# Mutating a minibinder against the acetolactate synthase small subunit

An exposed β-strand edge poses a chemical problem: a binder must replace the water around its backbone with well-aligned hydrogen bonds while accommodating the side chains on either face. The acetolactate synthase small subunit from Peptoniphilaceae presents such an edge, here approached by a 92-residue minibinder. All structures and outcomes come from computational prediction, not from measurement.

Target sequence: MKNLSTINVFVHNNAGILTRISSIFSRRGFNIESINAAVSSDDNKTRIIATISEDPDMVRQVVNQIEKLEDVIDLEIMDNENFISREMLLVKLKIHSSDYLELNALTSLYKAKIIDYSSDNLFLEMTGYKNNLDDFLKIISKYQVEDVIRTGITGIKRN

Starting binder: DEESEEERLRRSSIKVLEGLFELAKEYGITINAEDIRLLSPDFDAANFVSAPPDATIEELPDAIIVTTKTVQVIIYLDPETGDLVVSLRIKN

The two are predicted to dock like this:
């Protein structure tokens, strides 16, 4: 199993901050699974949430390096005790009309939503924890999955 | 003096995102940063995003999704905050 770590970095909106952060990951050869950046012009700050696949000790070294950057306000490694994490999934399915009843039942069971449809396409949305999304994708893999879009993990601190 | 404070703040926000746009460019996706602040009903993704021939570009009213064999990039406005959000996911 891969060791996944999600890092939540809060920074001032200065040019080059994302380049410096991403280059720290790249120079160490880390597998970046996702990076989300939400840029707020109201208070001139950005929240960056990056998910990487690497050994926890190496992740700690990178965290220490990023924390030293002048524009970094705060940095935390997210865990279930300190954060509520979410990820959104969008799926496009090619379907036959006979599939609709089963898919409607599956989406209800997994608390996914049908957000659009046509005579031969169905669009699903699901928001939840990464493992729940992975399980849903396994269940629906028996259908013709045309596209899968995942936002990557985001989260909010509990305390 | 011809530039409003709102335009100045948006330009500053776009400059923060340049690192993600540079990373996306390594995977063949070019994003015209000047037009990101203009997500609107009149927006045309073809003028905003250049991608490899095998890429899928999906336009939604408040989002643009670019998918290749190696990466997905999503650009959207957060409906709660109005923040510009860029999400990049690397496929392995």
């Amino acid at each position: 199993m891969k060791n996944l770590s999600t890092i939540n970095v809060f920074v001032h909106n200065n040019a080059g901050i994302l380049t410096r952060i991403s280059s720290i990951f790249s120079r160490r050869g880390f597998n970046i699974e996702s990076i989300n950046a939400a840029v707020s012009s109201d208070d001139n700050k950005t929240r960056i949430i990056a998910t990487i696949s690497e050994d926890p000790d190496m992740v700690r070294q990178v965290v220490n390096q990023i924390e030293k950057l002048e524009d970094v306000i705060d940095l935390e490694i997210m865990d279930n005790e300190n954060f509520i994490s979410r990820e959104m999934l969008l799926v496009k399915l090619k379907i036959h009309s006979s599939d609709y009843l089963e898919l409607n039942a599956l989406t209800s069971l997994y608390k996914a939503k049908i957000i659009d449809y046509s005579s031969d396409n169905l669009f699903l949305e699901m928001t939840g924890y990464k493992n729940n999304l992975d399980d849903f994708l396994k269940i629906i893999s028996k259908y013709q999955v045309e596209d899968v879009i995942r936002t990557g993990i985001t989260g909010i601190k509990r305390n | 003096d011809e530039e409003s404070e709102e335009e100045r703040l948006r330009r500053s926000s776009i400059k923060v995102l340049e690192g993600l746009f540079e990373l996306a460019k390594e995977y063949g996706i070019t994003i015209n940063a000047e037009d990101i602040r203009l997500l609107s009903p009149d927006f045309d993704a073809a003028n905003f995003v250049s991608a490899p021939p095998d890429a899928t570009i999906e336009e939604l009213p408040d989002a643009i999704i670019v998918t290749t064999k190696t990466v997905q990039v999503i650009i959207y406005l957060d409906p709660e905050t109005g923040d510009l959000v860029v999400s990049l996911r690397i496929k392995n």

The binder's fourth strand pairs with target Glu33 to Val39. Its first helix lies against target Leu18, Ile35 and Val39, and its second and third strands cover target Ile149. Each round modifies the running best, initially the starting binder. Mutated residues always belong to the binder, and their contact partners to the target.

## 1. Ser87Lys + Leu88Val

In the pairing strand, Ser87 hydrogen-bonds to target Asn36 and the Thr151 backbone, while Leu88 pairs with Ile35. Predicted binding is weaker, and no reliable complex emerges. Lysine may be too long for the serine's niche, though valine could also be responsible.

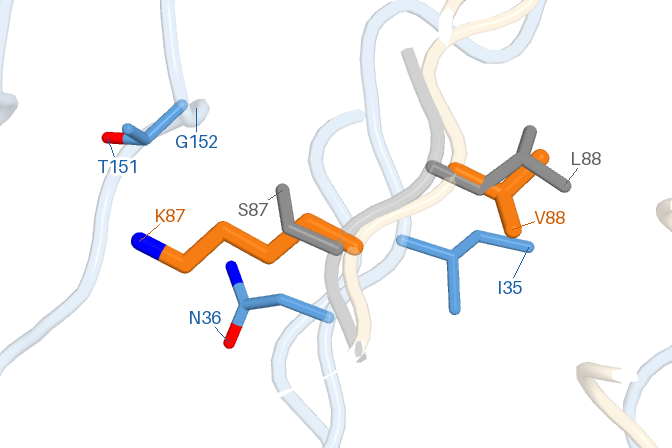
Ser87Lys + Leu88Val near target Ile35, Asn36 and Thr151, with old side chains gray, new ones orange and target residues blue. In every panel, a dashed line is a polar contact in that particular model; the text follows the consensus of the predictions, so the two can differ.

## 2. Leu9Phe + Ser12Phe + Glu22Asp + Ser87Val

In the helix, Leu9 rests on target Ser41, Ser12 grazes Asn13 and Asn44, and Glu22 brushes Thr19; Ser87 bonds to Asn36 and Thr151. The combination is computed to be unfavorable, leaving the binder's placement uncertain. Losing the Ser87 hydroxyl is a possible cause, as is the added aromatic bulk.

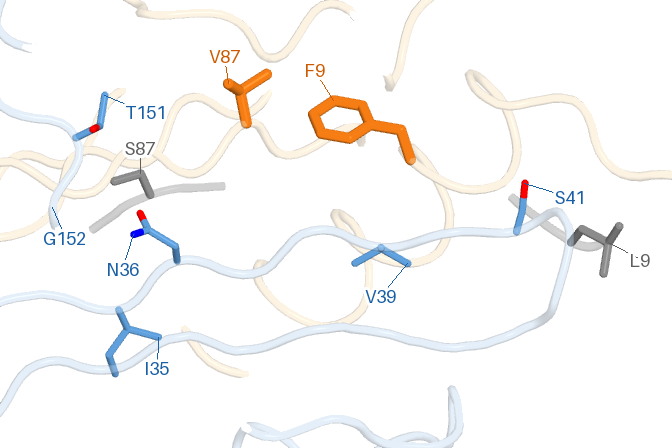
Ser87Val and Leu9Phe, overlaid on the earlier pose, near target Asn36, Ser41 and Thr151.

## 3. Leu23Val + Ser87Pro

Helical Leu23 just reaches target Ile35, and Ser87 holds Asn36 and Thr151. The variant is a poorer predicted binder, without a dependable pose. Proline lacks both a hydroxyl and a backbone NH and may distort the strand, but its effect is not isolated.

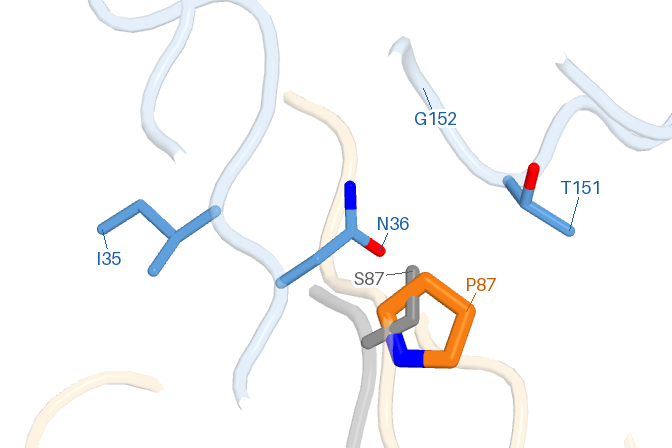
Ser87Pro beside target Ile35, Asn36, Thr151 and Gly152.

## 4. Ser13Gln + Ile90Val

Ser13, in the helix, touches target Val39. At the end of the pairing strand, Ile90 lies against Ile32 and pairs with Glu33. Predicted binding is much stronger, and this becomes the running best.

Gln13 keeps the Val39 contact and adds a hydrogen bond to its backbone, while Val90 retains the pairing but leaves Ile32. Binder Thr81 gains a backbone hydrogen bond to target Ser41, and binder Leu20 loses contact with target Leu18. Glutamine's longer polar reach is a plausible explanation, although neither mutation is tested alone.

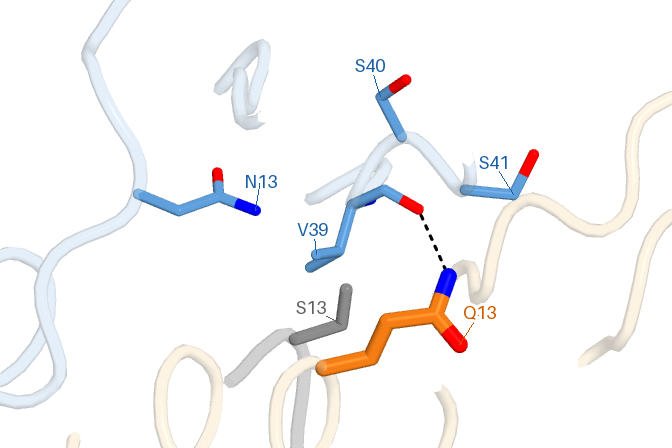
Ser13Gln among target Asn13, Val39, Ser40 and Ser41.

## 5. Val86Met

Val86 pairs with target Ala37 through its backbone. Predicted binding is improved, and the mutation is carried forward. Met86 makes the same pairing, while binder Leu20 regains target Leu18. The benefit may be indirect, with flexible methionine adjusting how the helix sits.

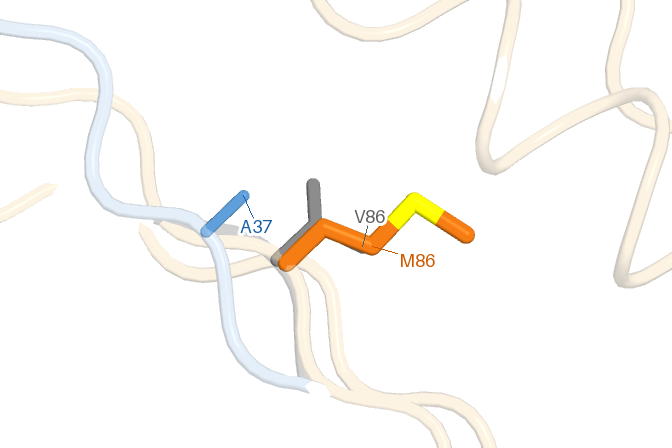
Val86Met opposite target Ala37.

## 6. Thr81Phe + Leu84Tyr

Loop residue Thr81 makes a backbone hydrogen bond to target Ser41, and Leu84 pairs with Val39. Predicted binding is sharply reduced, and no credible complex forms. Either ring could crowd this end of the strand pairing.

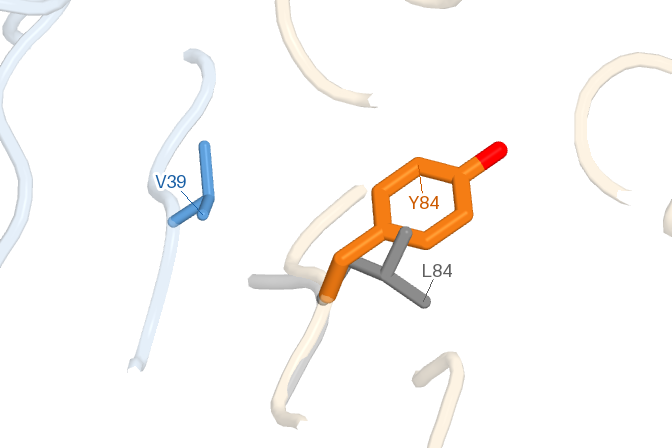
Leu84Tyr next to target Val39.

## 7. Gln13Leu + Leu20Ala + Glu26Lys + Arg89Gln

Gln13 bonds to the target Val39 backbone, Leu20 covers Leu18 and Ile35, Glu26 bonds to Ser26, and Arg89 lies along Ser34 and Arg150. The set is computed to be strongly unfavorable.

Leu13 contacts Val39 and Ser41 without hydrogen bonding, Ala20 only skims Leu18 and Ser22, and Lys26 loses the Ser26 bond. Gln89 finds the Glu33 backbone, but binder Thr81 and Asp83 lose bonds to target Ser41. Diminished helix packing and lost hydrogen bonds probably outweigh the gains.

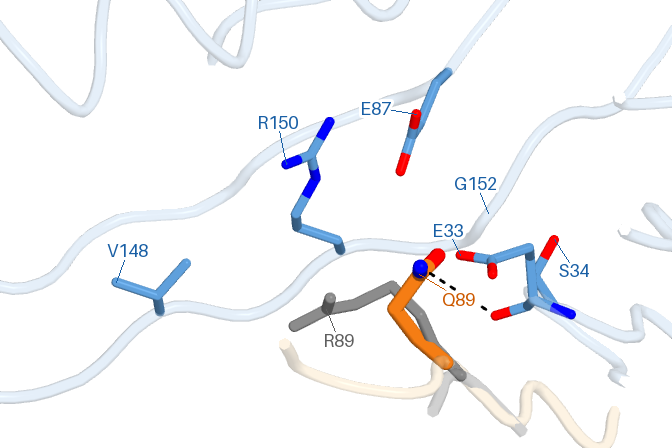
Arg89Gln near target Glu33, Ser34 and Arg150.

## 8. Leu17Phe

Leu17 extends from the helix onto target Val39. This single mutation gives a far poorer predicted binder. Phe17 touches both Ala37 and Val39, so the contacts alone do not explain the loss; the rigid ring may fit badly.

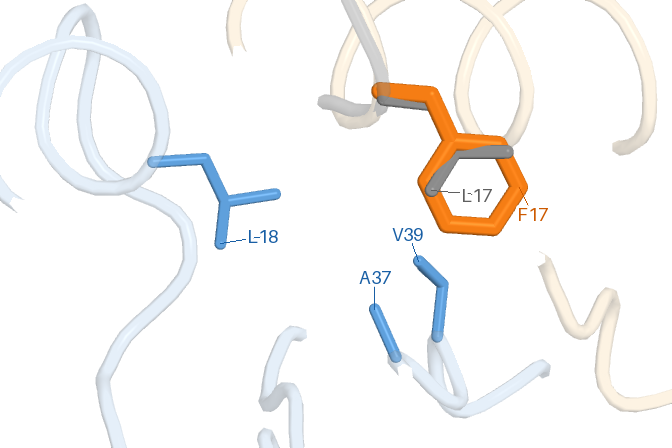
Leu17Phe among target Leu18, Ala37 and Val39.

## 9. Glu26Gln + Gln72Ile + Met86Thr + Leu88Tyr

Glu26 bonds to target Ser26. Gln72, in the third strand, rests on Ile149 and bonds to the Val148 and Arg150 backbones. Met86 and Leu88 pair with Ala37 and Ile35. Predicted binding is much weaker, with no trustworthy pose. Altered packing along the pairing strand is one possible cause among several.

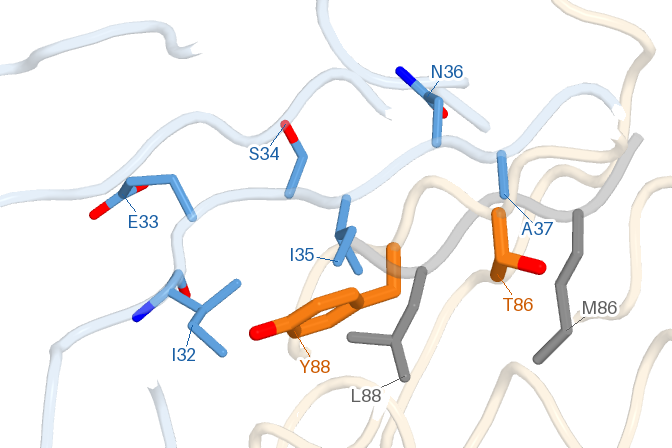
Leu88Tyr and Met86Thr, superimposed on the earlier pose, along target Ile32 to Ala37.

## 10. Leu17Ile + Glu18Met + Ile65Met + Leu88Met

Leu17 contacts target Val39, Glu18 grazes Thr19, Ile65 in the second strand meets Ile149, and Leu88 pairs with Ile35. Predicted binding is greatly reduced.

Ile17 and Met65 keep their partners, Met18 makes no lasting contact, and Met88 adds packing against Ile35. The contacts offer little explanation, although together with round 8 the result suggests that position 17 is sensitive to shape.

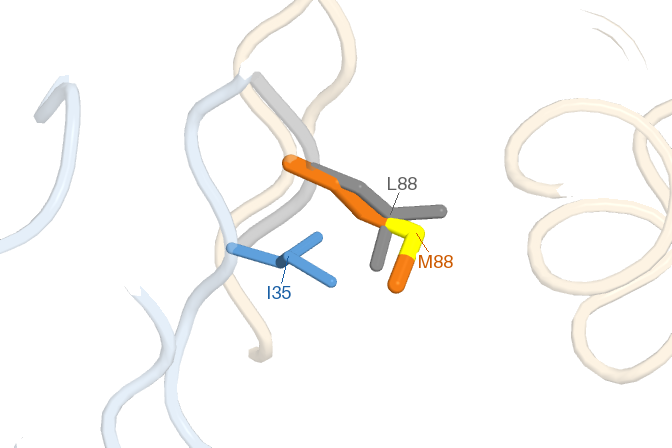
Leu88Met against target Ile35.

## 11. Leu39Ser + Gln72Asp

Binder Leu39 lies in a loop with no persistent target contact, whereas Gln72 touches Ile149 and bonds to the backbone on either side. Predicted binding is essentially unchanged, and the running best stays. Ser39 also lacks a partner, and Asp72 keeps only the Ile149 contact.

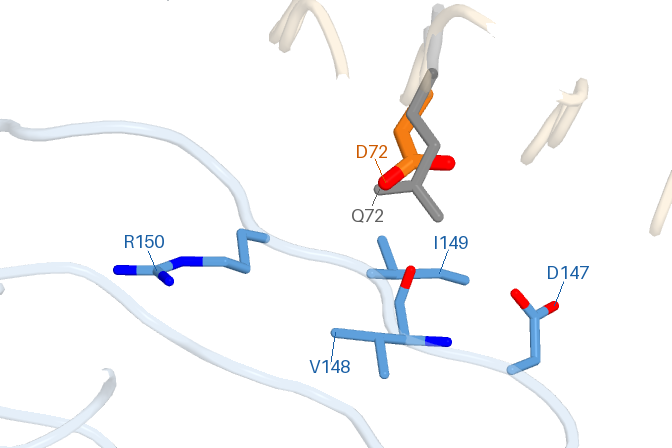
Gln72Asp beside target Asp147 to Arg150.

## 12. Gln72Asp

Here Gln72, with its bonds to target Val148 and Arg150, is replaced alone. The mutation is computed to be roughly neutral and is not kept. Asp72 remains against Ile149, and binder Glu58 gains a salt bridge to target Lys92. The glutamine's hydrogen bonds appear dispensable, or their loss is compensated.

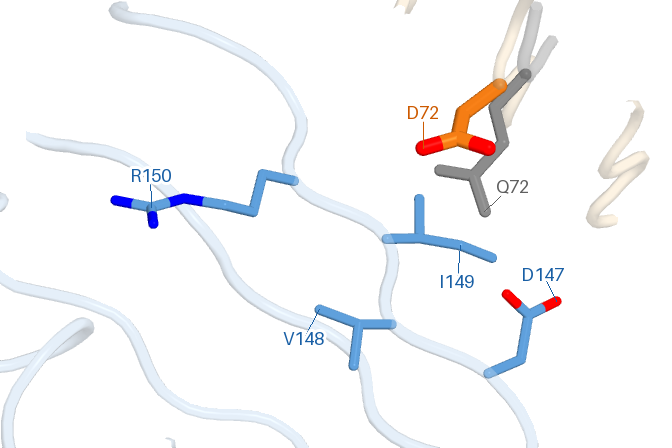
Gln72Asp with target Asp147, Val148, Ile149 and Arg150.

## 13. Val16Tyr + Gln72Phe

Helical Val16 sits against target Asn13 and Val39, and Gln72 engages Val148 to Arg150. The pair is computed to be highly unfavorable. Tyr16 additionally reaches Asn14 and Ala15, while Phe72 covers Val148 and Ile149 without hydrogen bonds. The rings may crowd the interface or bury polar groups left without partners.

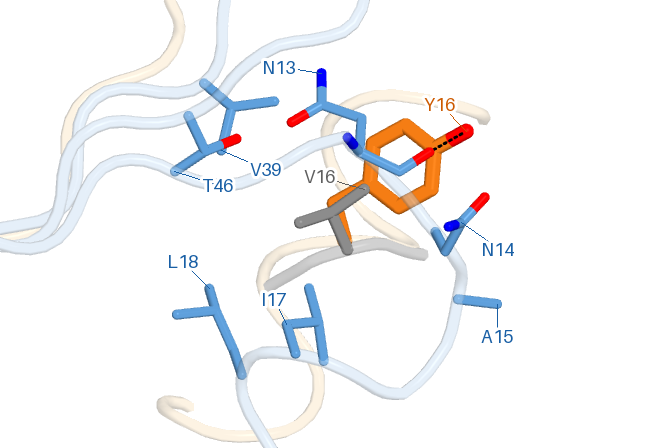
Val16Tyr near target Asn13, Asn14, Ala15 and Val39.

## 14. Glu7Gln + Thr67Ser + Gln72Asp + Val85Ser

Helical Glu7 has no stable target contact, and Thr67 in the second strand brushes Asp147. Gln72 engages Val148 to Arg150, and Val85 rests on Ala38. The variant is a better predicted binder and becomes the running best.

Gln7 stays clear of the target, Ser67 lightly touches Asp147 to Ile149, and Ser85 keeps Ala38. Asp72, still on Ile149, now bonds to the Arg150 backbone. Binder Asp83 gains a bond to target Ser41, and binder Arg89 reaches target Thr151 and Gly152. Since Gln72Asp alone is about neutral, the gain presumably requires another of the mutations; smaller strand side chains may allow a closer fit.

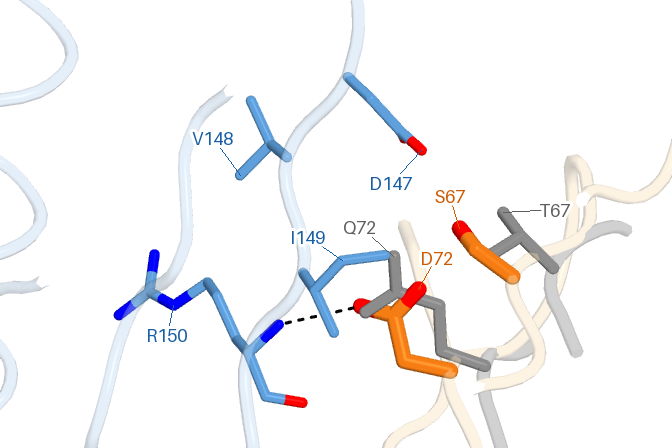
Gln72Asp and Thr67Ser facing target Asp147 to Arg150.

## 15. Gln13Ile + Ser87Asp

Gln13 bonds to the target Val39 backbone, and Ser87 now rests against Thr151. Predicted binding is far weaker, and the binder cannot be placed with confidence. Isoleucine cannot make the glutamine's bond, and aspartate may bring charge into a confined space; either could account for the loss.

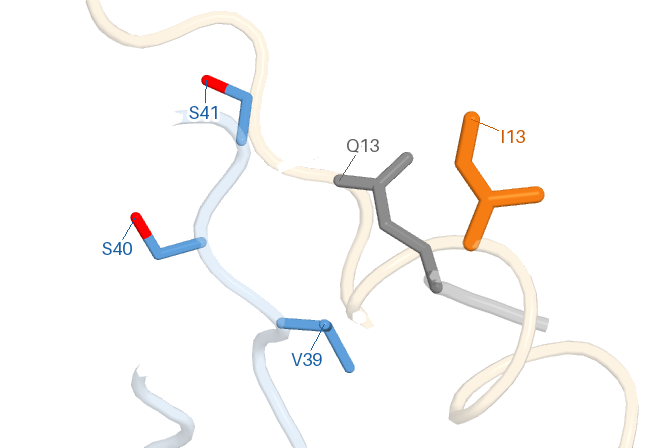
Gln13Ile, laid onto the earlier pose, near target Val39, Ser40 and Ser41.

## 16. Ile57Val

Ile57, in the first strand, has no regular target contact. Predicted binding is about the same, so the running best is retained. Val57 likewise finds no partner, consistent with a position outside the interface.

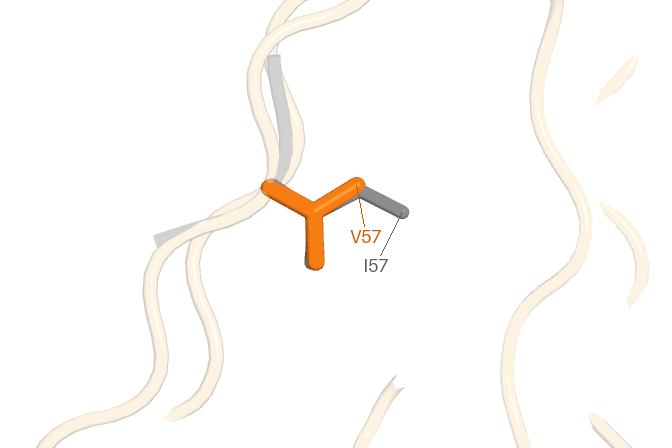
Ile57Val, with no target residue close enough to be drawn.

## What the predictions favor

The best design comes from round 14 and carries Glu7Gln + Ser13Gln + Thr67Ser + Gln72Asp + Val85Ser + Val86Met + Ile90Val. Its interface is modelled with confidence, and its predicted binding is much stronger than that of the starting binder.

Final binder: DEESEEQRLRRSQIKVLEGLFELAKEYGITINAEDIRLLSPDFDAANFVSAPPDATIEELPDAIIVSTKTVDVIIYLDPETGDLSMSLRVKN

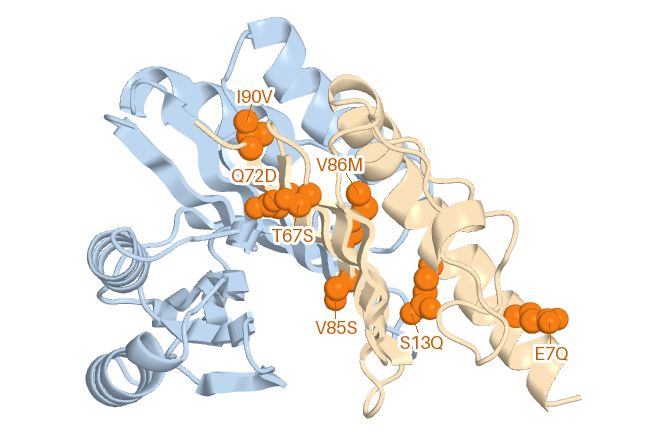
The final complex, with the target pale blue, the binder pale orange and side chains that differ from the start as orange spheres.

The predictions favor a binder strand whose positions 84, 86, 88 and 90 pair with target Val39, Ala37, Ile35 and Glu33. Nonaromatic hydrophobic side chains suit these positions, with methionine preferred to valine at 86. Small serines fit between them at 85 and 87. Every replacement of Ser87 accompanies weaker predicted binding, though always alongside other mutations.

In the binder's helix, the favored arrangement has glutamine at 13 reaching the target Val39 backbone, with aliphatic Val16, Leu17 and Leu20 covering target Val39, Leu18 and Ile35. Binder Ile65 and Ile74 cover target Ile149, and neighboring position 72 accepts polar glutamine or aspartate. Binder Thr81 and Asp83 supply hydrogen bonds to target Ser41.

The main thing to avoid is added aromatic bulk at the interface. Phenylalanine at 17 is computed to be strongly unfavorable on its own, and every combination introducing a ring of this kind is also a poorer predicted binder, even where it touches more of the target.